The target is a DUF2383 domain-containing protein from Microbulbifer, and the binder is a minibinder of 63 residues. Every structure and every effect on binding described here is a computed prediction; none has been measured.

Target sequence: MKTFKQAHEVLKAAQKFHLDMAGVYQQLLENAQDNRTQLLLKHLHEHELRMANNLKNYGAVAEQKVMQTWLQYTHEESAGELVQKLYLSDKPSIDEINKLGQEVDRYFSELYHAVYGSIESAEVKEVFENLKHIQDKERITLSMATNSLWDM
Starting binder, the first baseline: MTKEEAKERLKELSKGDEDLEEVVEDIIEQDALTKEALEEFITEIVEDGGEYIKEAEEIAKNN

This is the structural model for those sequences.
Amino acid sequence: MKTFKQAHEVLKAAQKFHLDMAGVYQQLLENAQDNRTQLLLKHLHEHELRMANNLKNYGAVAEQKVMQTWLQYTHEESAGELVQKLYLSDKPSIDEINKLGQEVDRYFSELYHAVYGSIESAEVKEVFENLKHIQDKERITLSMATNSLWDM
Amino acid sequence: MTKEEAKERLKELSKGDEDLEEVVEDIIEQDALTKEALEEFITEIVEDGGEYIKEAEEIAKNN
């Protein structure tokens, strides 16, 4: 379902989603018993906190007229709803946890792409290009960190 | 319909609803949305009275 939000509300919704996912990973980490799973969840937890902080910092320096721009918004799914639809086991495997991380990444890629597609203003488009770049850089960082788990 | 026709349609549809007029005035002045996004805005007003749009405005004012 599509709705409309001002850009600052889109950023706040994205920040909340990241903070909620950080909470999800923290809860899973508290129940994890093996070293590899603990390290993966720690990386994912820290990744979500960094993304939330990146969004906060971007919103703090962006121009007010850009932040007050009305945008078409398509992503009403909560973090809890995304997690629930994956049907994770009581003690998720590393593969299940990686899939969760991939689904969160896809959620944001689709969100930013959809919002970008509804915009003609170059100034406002630049916001979502920058958010996509921040996400892409963080995805590479996370991938490098998680790939090193197999060397352990 | 053209982008200018969509803007005129939005002005007409929002008349008499102060909350909806406020959002529509912003959208027209900002001129940031594609024609297709404006057409979906029109559809939302026609089919649902702009309920979700007005709710979004209220949330934005409180944040």

The first trial is F41M. Phe41 sits on the binder's third helix, where it packs against the target's Phe4. If you make F41M in this binder, binding to the target is predicted to go up. Met41 still covers the target's Phe4, while Asp26, on the binder's second helix, gains a hydrogen bond and packing contact with the target's Trp70. Methionine is nonpolar and flexible, so it probably serves an aromatic neighbor as well as phenylalanine does, with Asp26's new contacts a possible source of the gain. F41M is carried into the baseline.

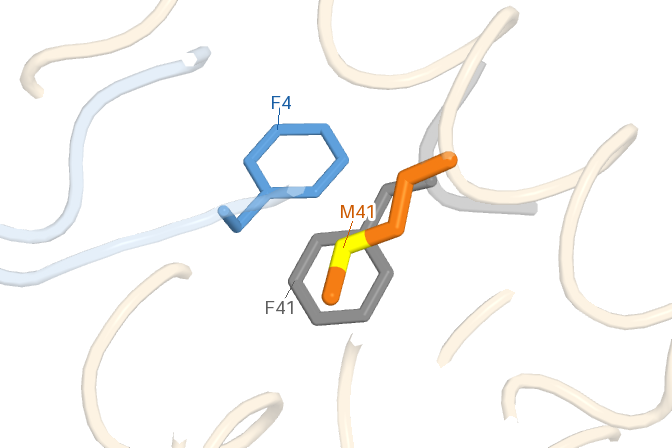
F41M on the binder, with the old side chain in gray, the new one in orange and the target's Phe4 in blue. These views use one predicted model apiece and draw its polar contacts as dashes; a bond that most other predictions lack is treated as absent in the text.

The next trial is I27H. Ile27, on the second helix, lies against the target's Trp70. With I27H, the overall complex seems much more loosely bound in the model. The prediction no longer settles on a reliable placement for the binder, so there are no contacts to compare for His27. A likely reason is that the polar histidine ring suits this greasy, aromatic surface less well than isoleucine does. The baseline keeps Ile27.

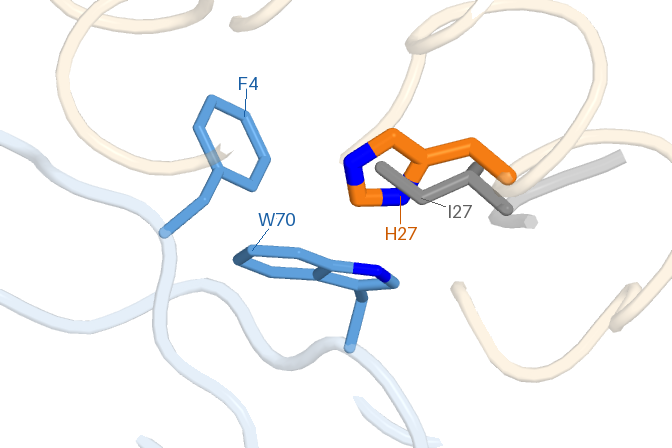
I27H beside the target's Phe4 and Trp70.

Two mutations come together in the following trial, L33I and A37K. Leu33, in the loop before the third helix, packs against the target's Phe4 and Leu71. Ala37, one turn into that helix, makes only light contact with the target's Phe4, Gln72 and Ser118. The interaction between the target and the L33I, A37K variant is predicted to suffer badly, and the modelled interface loses its definition. Lysine brings length and positive charge to a spot held by a tiny side chain, which may be hard to accommodate, but the pair cannot show which mutation does the harm. Neither is kept.

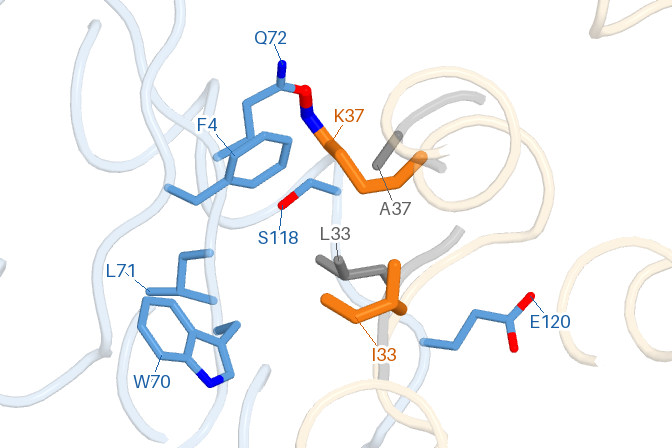
L33I and A37K, with the target's Phe4, Trp70, Leu71, Gln72, Ser118 and Glu120.

The trial after that pairs L33F with M41W. Leu33 still rests on the target's Phe4 and Leu71, and Met41 on Phe4. Predicted affinity for the L33F, M41W variant goes down sharply, again without a trustworthy arrangement of the two proteins. Both mutations put a large, rigid aromatic group where a slimmer side chain sat, and crowding is a reasonable suspicion; the blame cannot be divided between them. The baseline stays as it is.

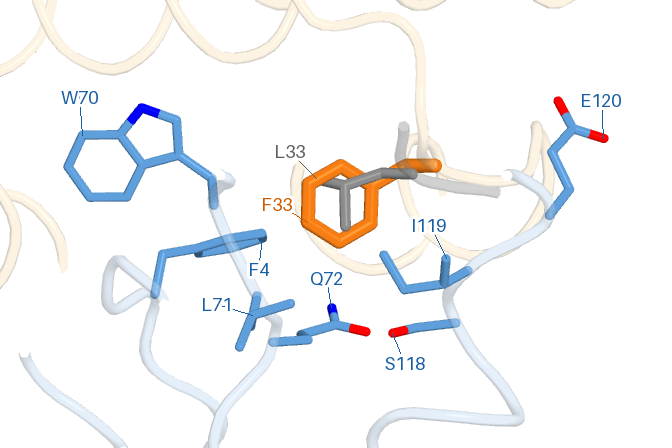
L33F near the target's Phe4, Trp70, Leu71, Gln72, Ser118, Ile119 and Glu120.

Next come L33M and T34S, side by side in the same loop. Leu33 has the contacts already described. Thr34 forms a backbone-to-backbone hydrogen bond with the target's Ser118 and packs against Ser118, Ile119 and Glu120. In the event of L33M with T34S, affinity for the target will probably decrease. Met33 touches the target's Phe4 and Trp70 but no longer Leu71. Ser34 keeps the backbone hydrogen bond but loses Ile119, and Asp26 lets go of Trp70, though Ala37 now packs on Gln72. Serine lacks threonine's methyl group, which may explain the lost contact with Ile119, but the overall decline belongs to the pair. Both mutations are dropped.

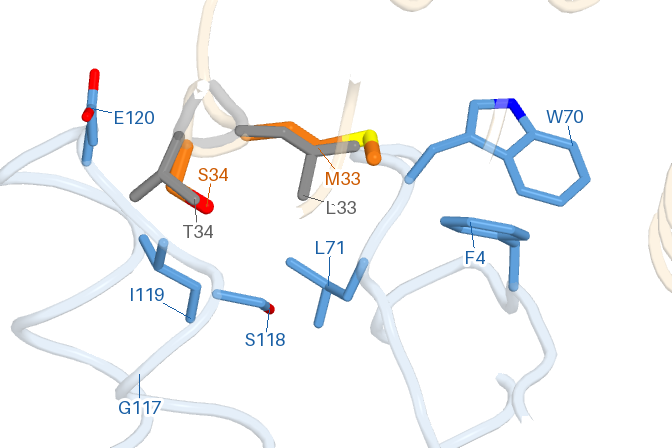
L33M and T34S, with the target's Phe4, Trp70, Leu71, Gly117, Ser118, Ile119 and Glu120.

A60L is a mutation near the end of the fourth helix, where Ala60 makes slight contact with the target's Gln6 and Trp70. Against the target, the A60L variant is predicted to perform on par with the baseline. Leu60 finds no lasting partner on the target, and three neighbors lose contacts: Tyr52 with Met1, Ile53 with Phe4 and Glu57 with Trp70. These losses would suggest a weaker complex, so the contacts do not explain the level result. The baseline keeps Ala60.

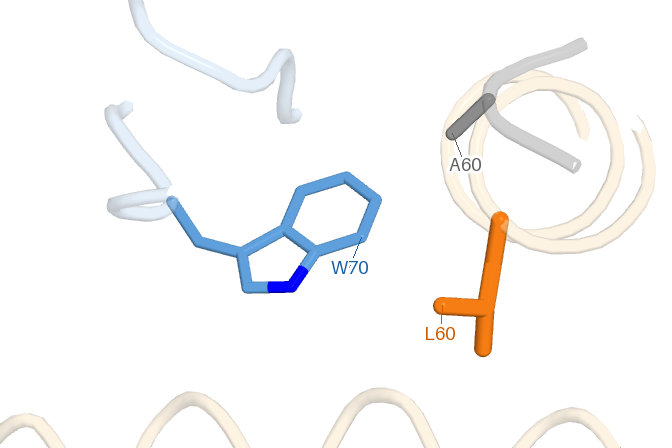
A60L near the target's Trp70, with the old binder laid onto the new pose.

In the next trial the mutation is V23I. Val23, on the second helix, packs against the target's Trp70. If you make V23I in this binder, predicted binding to the target stays put. Ile23 packs on the same tryptophan. The two side chains are both nonpolar and branched, differing by a single carbon, so a near-equal result is unsurprising. Val23 remains in the baseline.

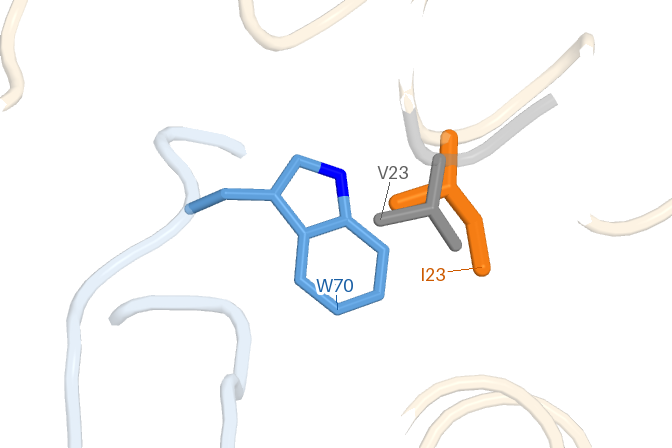
V23I against the target's Trp70.

A37R and E44D are tried together on the third helix. Ala37 has its light contacts with the target's Phe4, Gln72 and Ser118, and Glu44 lightly touches Lys2, Thr3 and Phe4. With A37R and E44D, the overall complex seems more loosely bound, according to the prediction. Yet the new residues find partners: Arg37 hydrogen-bonds to the target's Gln72 and packs on it and Ser118, while Asp44 forms a salt bridge with Lys2. Ala56 also gains Phe4, but Leu33 loses it. Perhaps the added polar contacts do not repay what is lost in nonpolar packing. Both positions revert to the baseline residues.

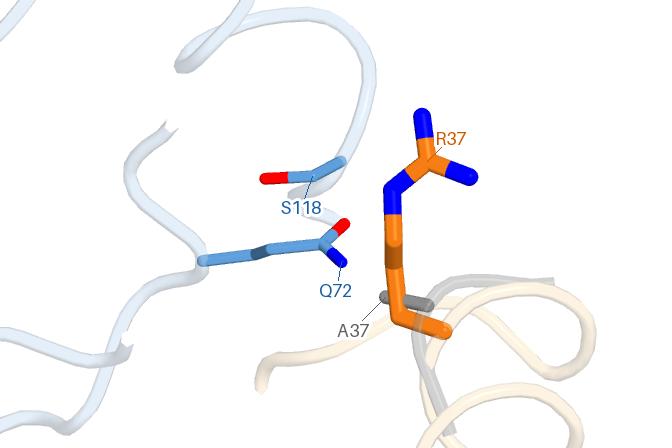
A37R beside the target's Gln72 and Ser118.

The following trial combines D26Q and M41I. Asp26 hydrogen-bonds to the target's Trp70 and packs on it; Met41 packs on Phe4. The interaction between the target and the D26Q, M41I variant is predicted to benefit. Gln26 keeps both kinds of contact with Trp70, now without a negative charge. Ile41 moves from Phe4 to Gln72, while Val23 and Ile27 reach Phe4. Tyr52 trades Met1 for Lys2, Leu33 gives up Phe4, and Glu57 gives up Trp70. A neutral side chain may sit more easily beside the tryptophan, but the two mutations share the credit. Both enter the baseline.

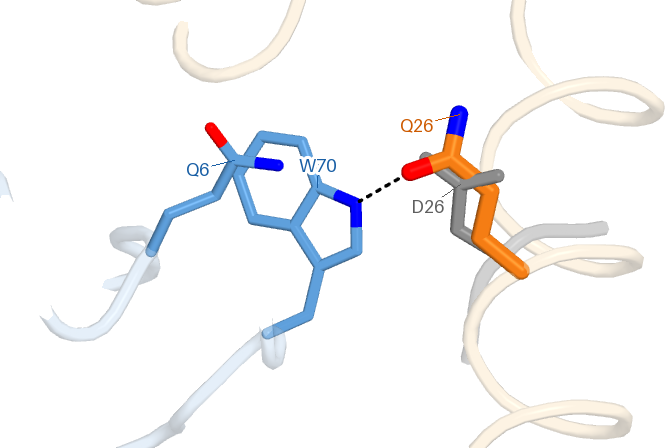
D26Q near the target's Gln6 and Trp70.

V23L and Y52S make up the next trial. In the new baseline Val23 packs on the target's Phe4 and Trp70. Tyr52, on the fourth helix, packs on Lys2, Phe4 and Gln72 and hydrogen-bonds to Gln72. Predicted affinity for the V23L, Y52S variant goes down. Leu23 keeps only Trp70, and Ser52 merely grazes Thr3. Ile41 picks up Phe4, but Ile27 loses it and Ala56 loses Trp70. Serine is too small to replace tyrosine's broad aromatic surface, a likely part of the decline, though V23L may contribute. The baseline is unchanged.

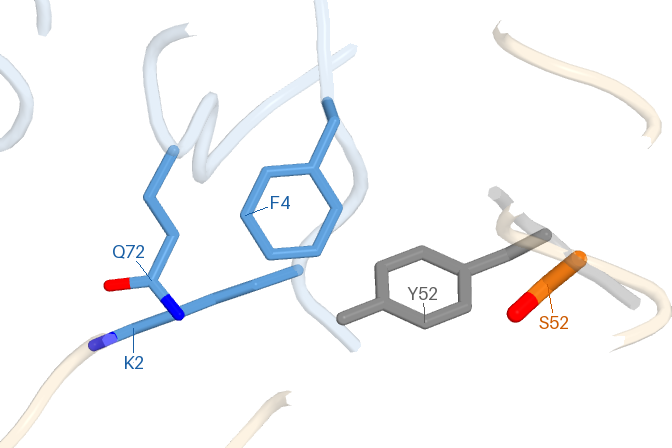
Y52S, with the target's Lys2, Phe4 and Gln72.

The mutation I27V returns to the second helix, where Ile27 now packs on the target's Phe4. In the event of I27V, predicted affinity for the target will probably decrease by a wide margin. Val27 contacts Trp70 instead. Ile41 gains Phe4 and Tyr52 gains Thr3, but Tyr52 loses its packing and hydrogen bond with Gln72, and Ala56 loses Phe4. Valine is one carbon smaller, so it may leave a gap that the neighbors shift to fill. Ile27 stays.

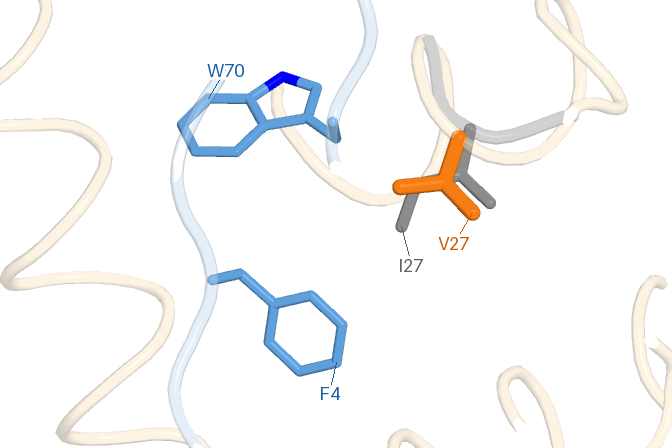
I27V between the target's Phe4 and Trp70.

L33F comes up again, this time with I41F. Leu33 now packs on the target's Leu71, and Ile41 on Gln72. Against the target, the L33F, I41F variant is predicted to perform far worse than the baseline. No dependable interface emerges from the model. Two bulky aromatic rings may again be more than this region can take, although neither mutation is tested alone here. Both are set aside.

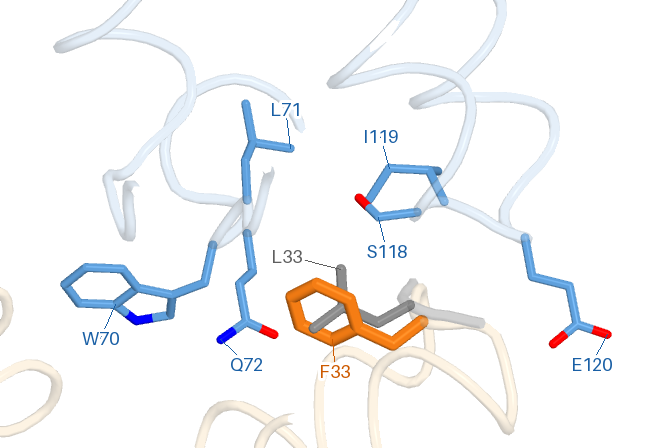
L33F near the target's Trp70, Leu71, Gln72, Ser118, Ile119 and Glu120.

In the next trial, I27L is joined by L33R. Ile27 packs on the target's Phe4 and Leu33 on Leu71. If you make I27L and L33R in this binder, binding to the target is predicted to go down steeply, and the binder's position becomes uncertain. Arginine places a positive charge where a nonpolar side chain met a leucine, a plausible cause, but I27L cannot be cleared. The baseline holds.

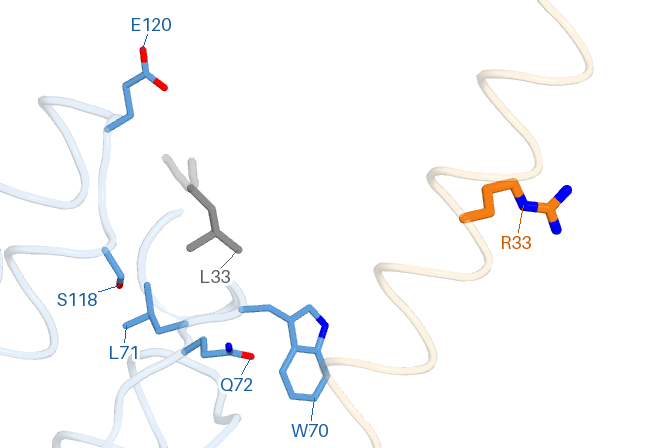
L33R laid onto the earlier design's pose, with the target's Trp70, Leu71, Gln72, Ser118 and Glu120.

I53F changes a fourth-helix residue, Ile53, that packs against the target's Phe4. With I53F, the overall complex seems far more loosely bound in the prediction. Phe53 still packs on Phe4, and Ile41 joins it there. However, Val23 loses Phe4, and Tyr52 loses Lys2 and its hydrogen bond to Gln72. The larger ring probably keeps its own contact at its neighbors' expense. Ile53 is retained.

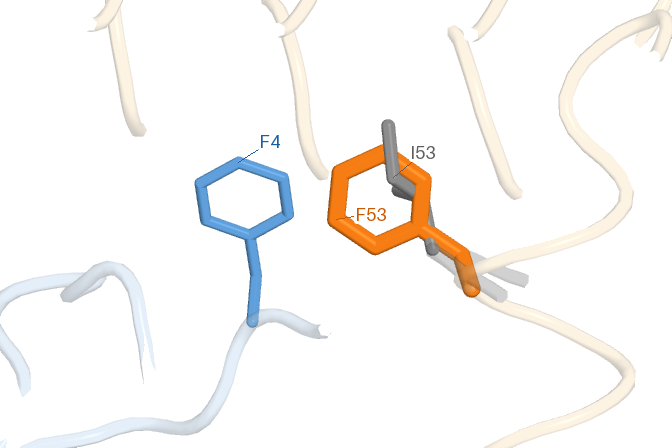
I53F against the target's Phe4.

E40L replaces an acid on the third helix; Glu40 lies lightly against the target's Lys2 and Gln72. The interaction between the target and the E40L variant is predicted to suffer severely. Leu40 packs on Gln72, Leu20 and Ile41 gain Phe4, and Glu44 gains Thr3. Tyr52, however, loses Lys2, Phe4 and its hydrogen bond to Gln72. Removing a negative charge near a lysine is a likely cost that extra nonpolar contact does not cover. The baseline keeps Glu40.

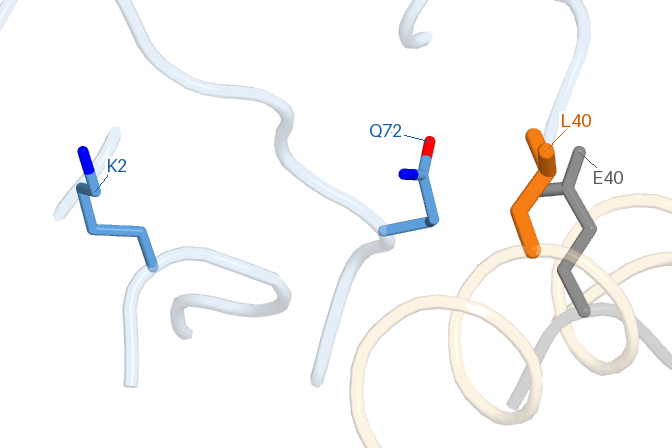
E40L near the target's Lys2 and Gln72.

The next mutation, E57L, removes another acid, this one on the fourth helix, where Glu57 only brushes the target's Trp70. Predicted affinity for the E57L variant goes up by a large amount. Leu57 touches Trp70 just as lightly, while Ala37 gains Gln72 and Ile41 gains Phe4. A nonpolar side chain may suit the edge of an aromatic residue better than a charged one, but such modest changes in contact do not fully account for so large a gain. E57L joins the baseline.

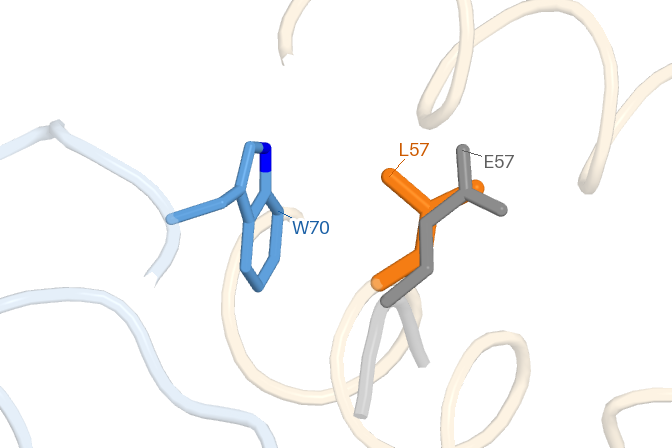
E57L beside the target's Trp70.

The last trial is A56L. Ala56, on the fourth helix, packs against the target's Phe4 and Trp70. In the event of A56L, predicted affinity for the target will probably decrease greatly. Leu56 holds both contacts, Leu33 gains Phe4, Tyr52 gains a hydrogen bond to Thr3, and Ala60 gains Gln6. But Val23 and Ile27 both lose Phe4, and Ala32 loses its backbone hydrogen bond with Ser121. The extra bulk may push the surrounding residues out of place. Ala56 stays.

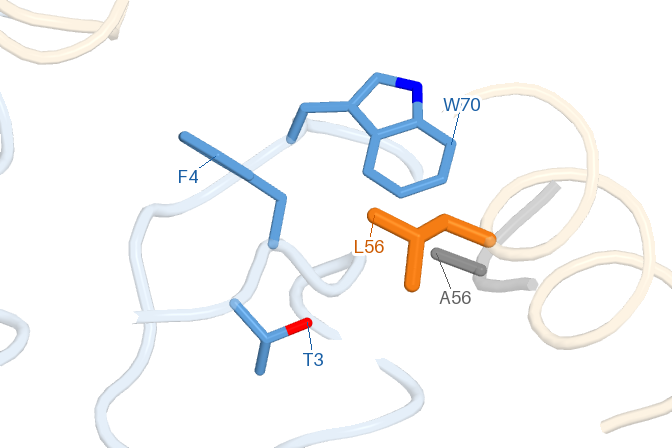
A56L with the target's Thr3, Phe4 and Trp70.

The best design overall is therefore the one reached with E57L. It differs from the start by D26Q, F41I (reached by way of methionine) and E57L, and is predicted to bind far better than the starting design.

Final binder: MTKEEAKERLKELSKGDEDLEEVVEQIIEQDALTKEALEEIITEIVEDGGEYIKEALEIAKNN

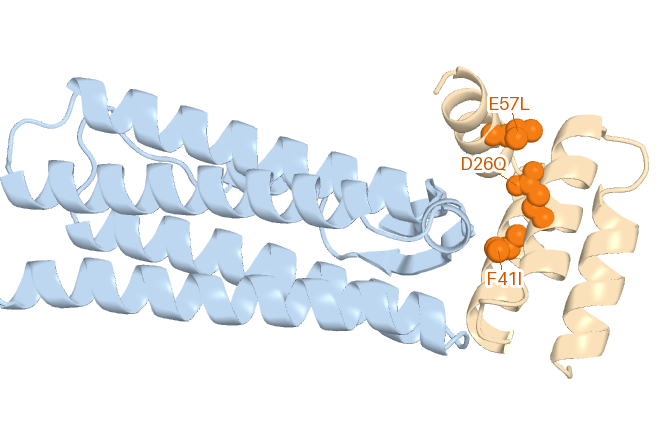
The whole final complex, with the target in pale blue, the binder in pale orange and the side chains that differ from the start as orange spheres.

What this target wants, as far as the predictions show, is a closely fitted nonpolar surface over its Phe4 and Trp70, framed by a few well-placed polar contacts. On the second helix, position 27 favors isoleucine: histidine and even valine are predicted to cost a great deal. Position 23 accepts valine or isoleucine. Gln26 suits Trp70, though its benefit was seen only alongside M41I. On the fourth helix, Ile53 and the small Ala56 are favored over larger replacements, and Tyr52 appears valuable for Phe4 and Gln72, though its removal was tested only with V23L. Leucine is favored over glutamate at position 57, while position 60 tolerates either alanine or leucine.

Position 41 favors a flexible or branched nonpolar side chain over a bulky aromatic one; methionine improves on phenylalanine by itself, but isoleucine was tested only in a pair. Leu33 and Ala37 are best left alone, with the caution that every replacement there came with a second mutation. Polar groups belong at the rim: Glu40 and Glu44 near the target's Lys2, Lys3 with Glu120, Asn63 with Glu9, and Gln30, whose side chain hydrogen-bonds to the backbone of Gln68 and Trp70. The loop's backbone hydrogen bonds, from Ala32 to Glu120 and Ser121 and from Thr34 to Ser118, also deserve protection. The predictions warn against adding bulk where the fit is already close, and against counting a new contact as a gain before checking what its neighbors have lost.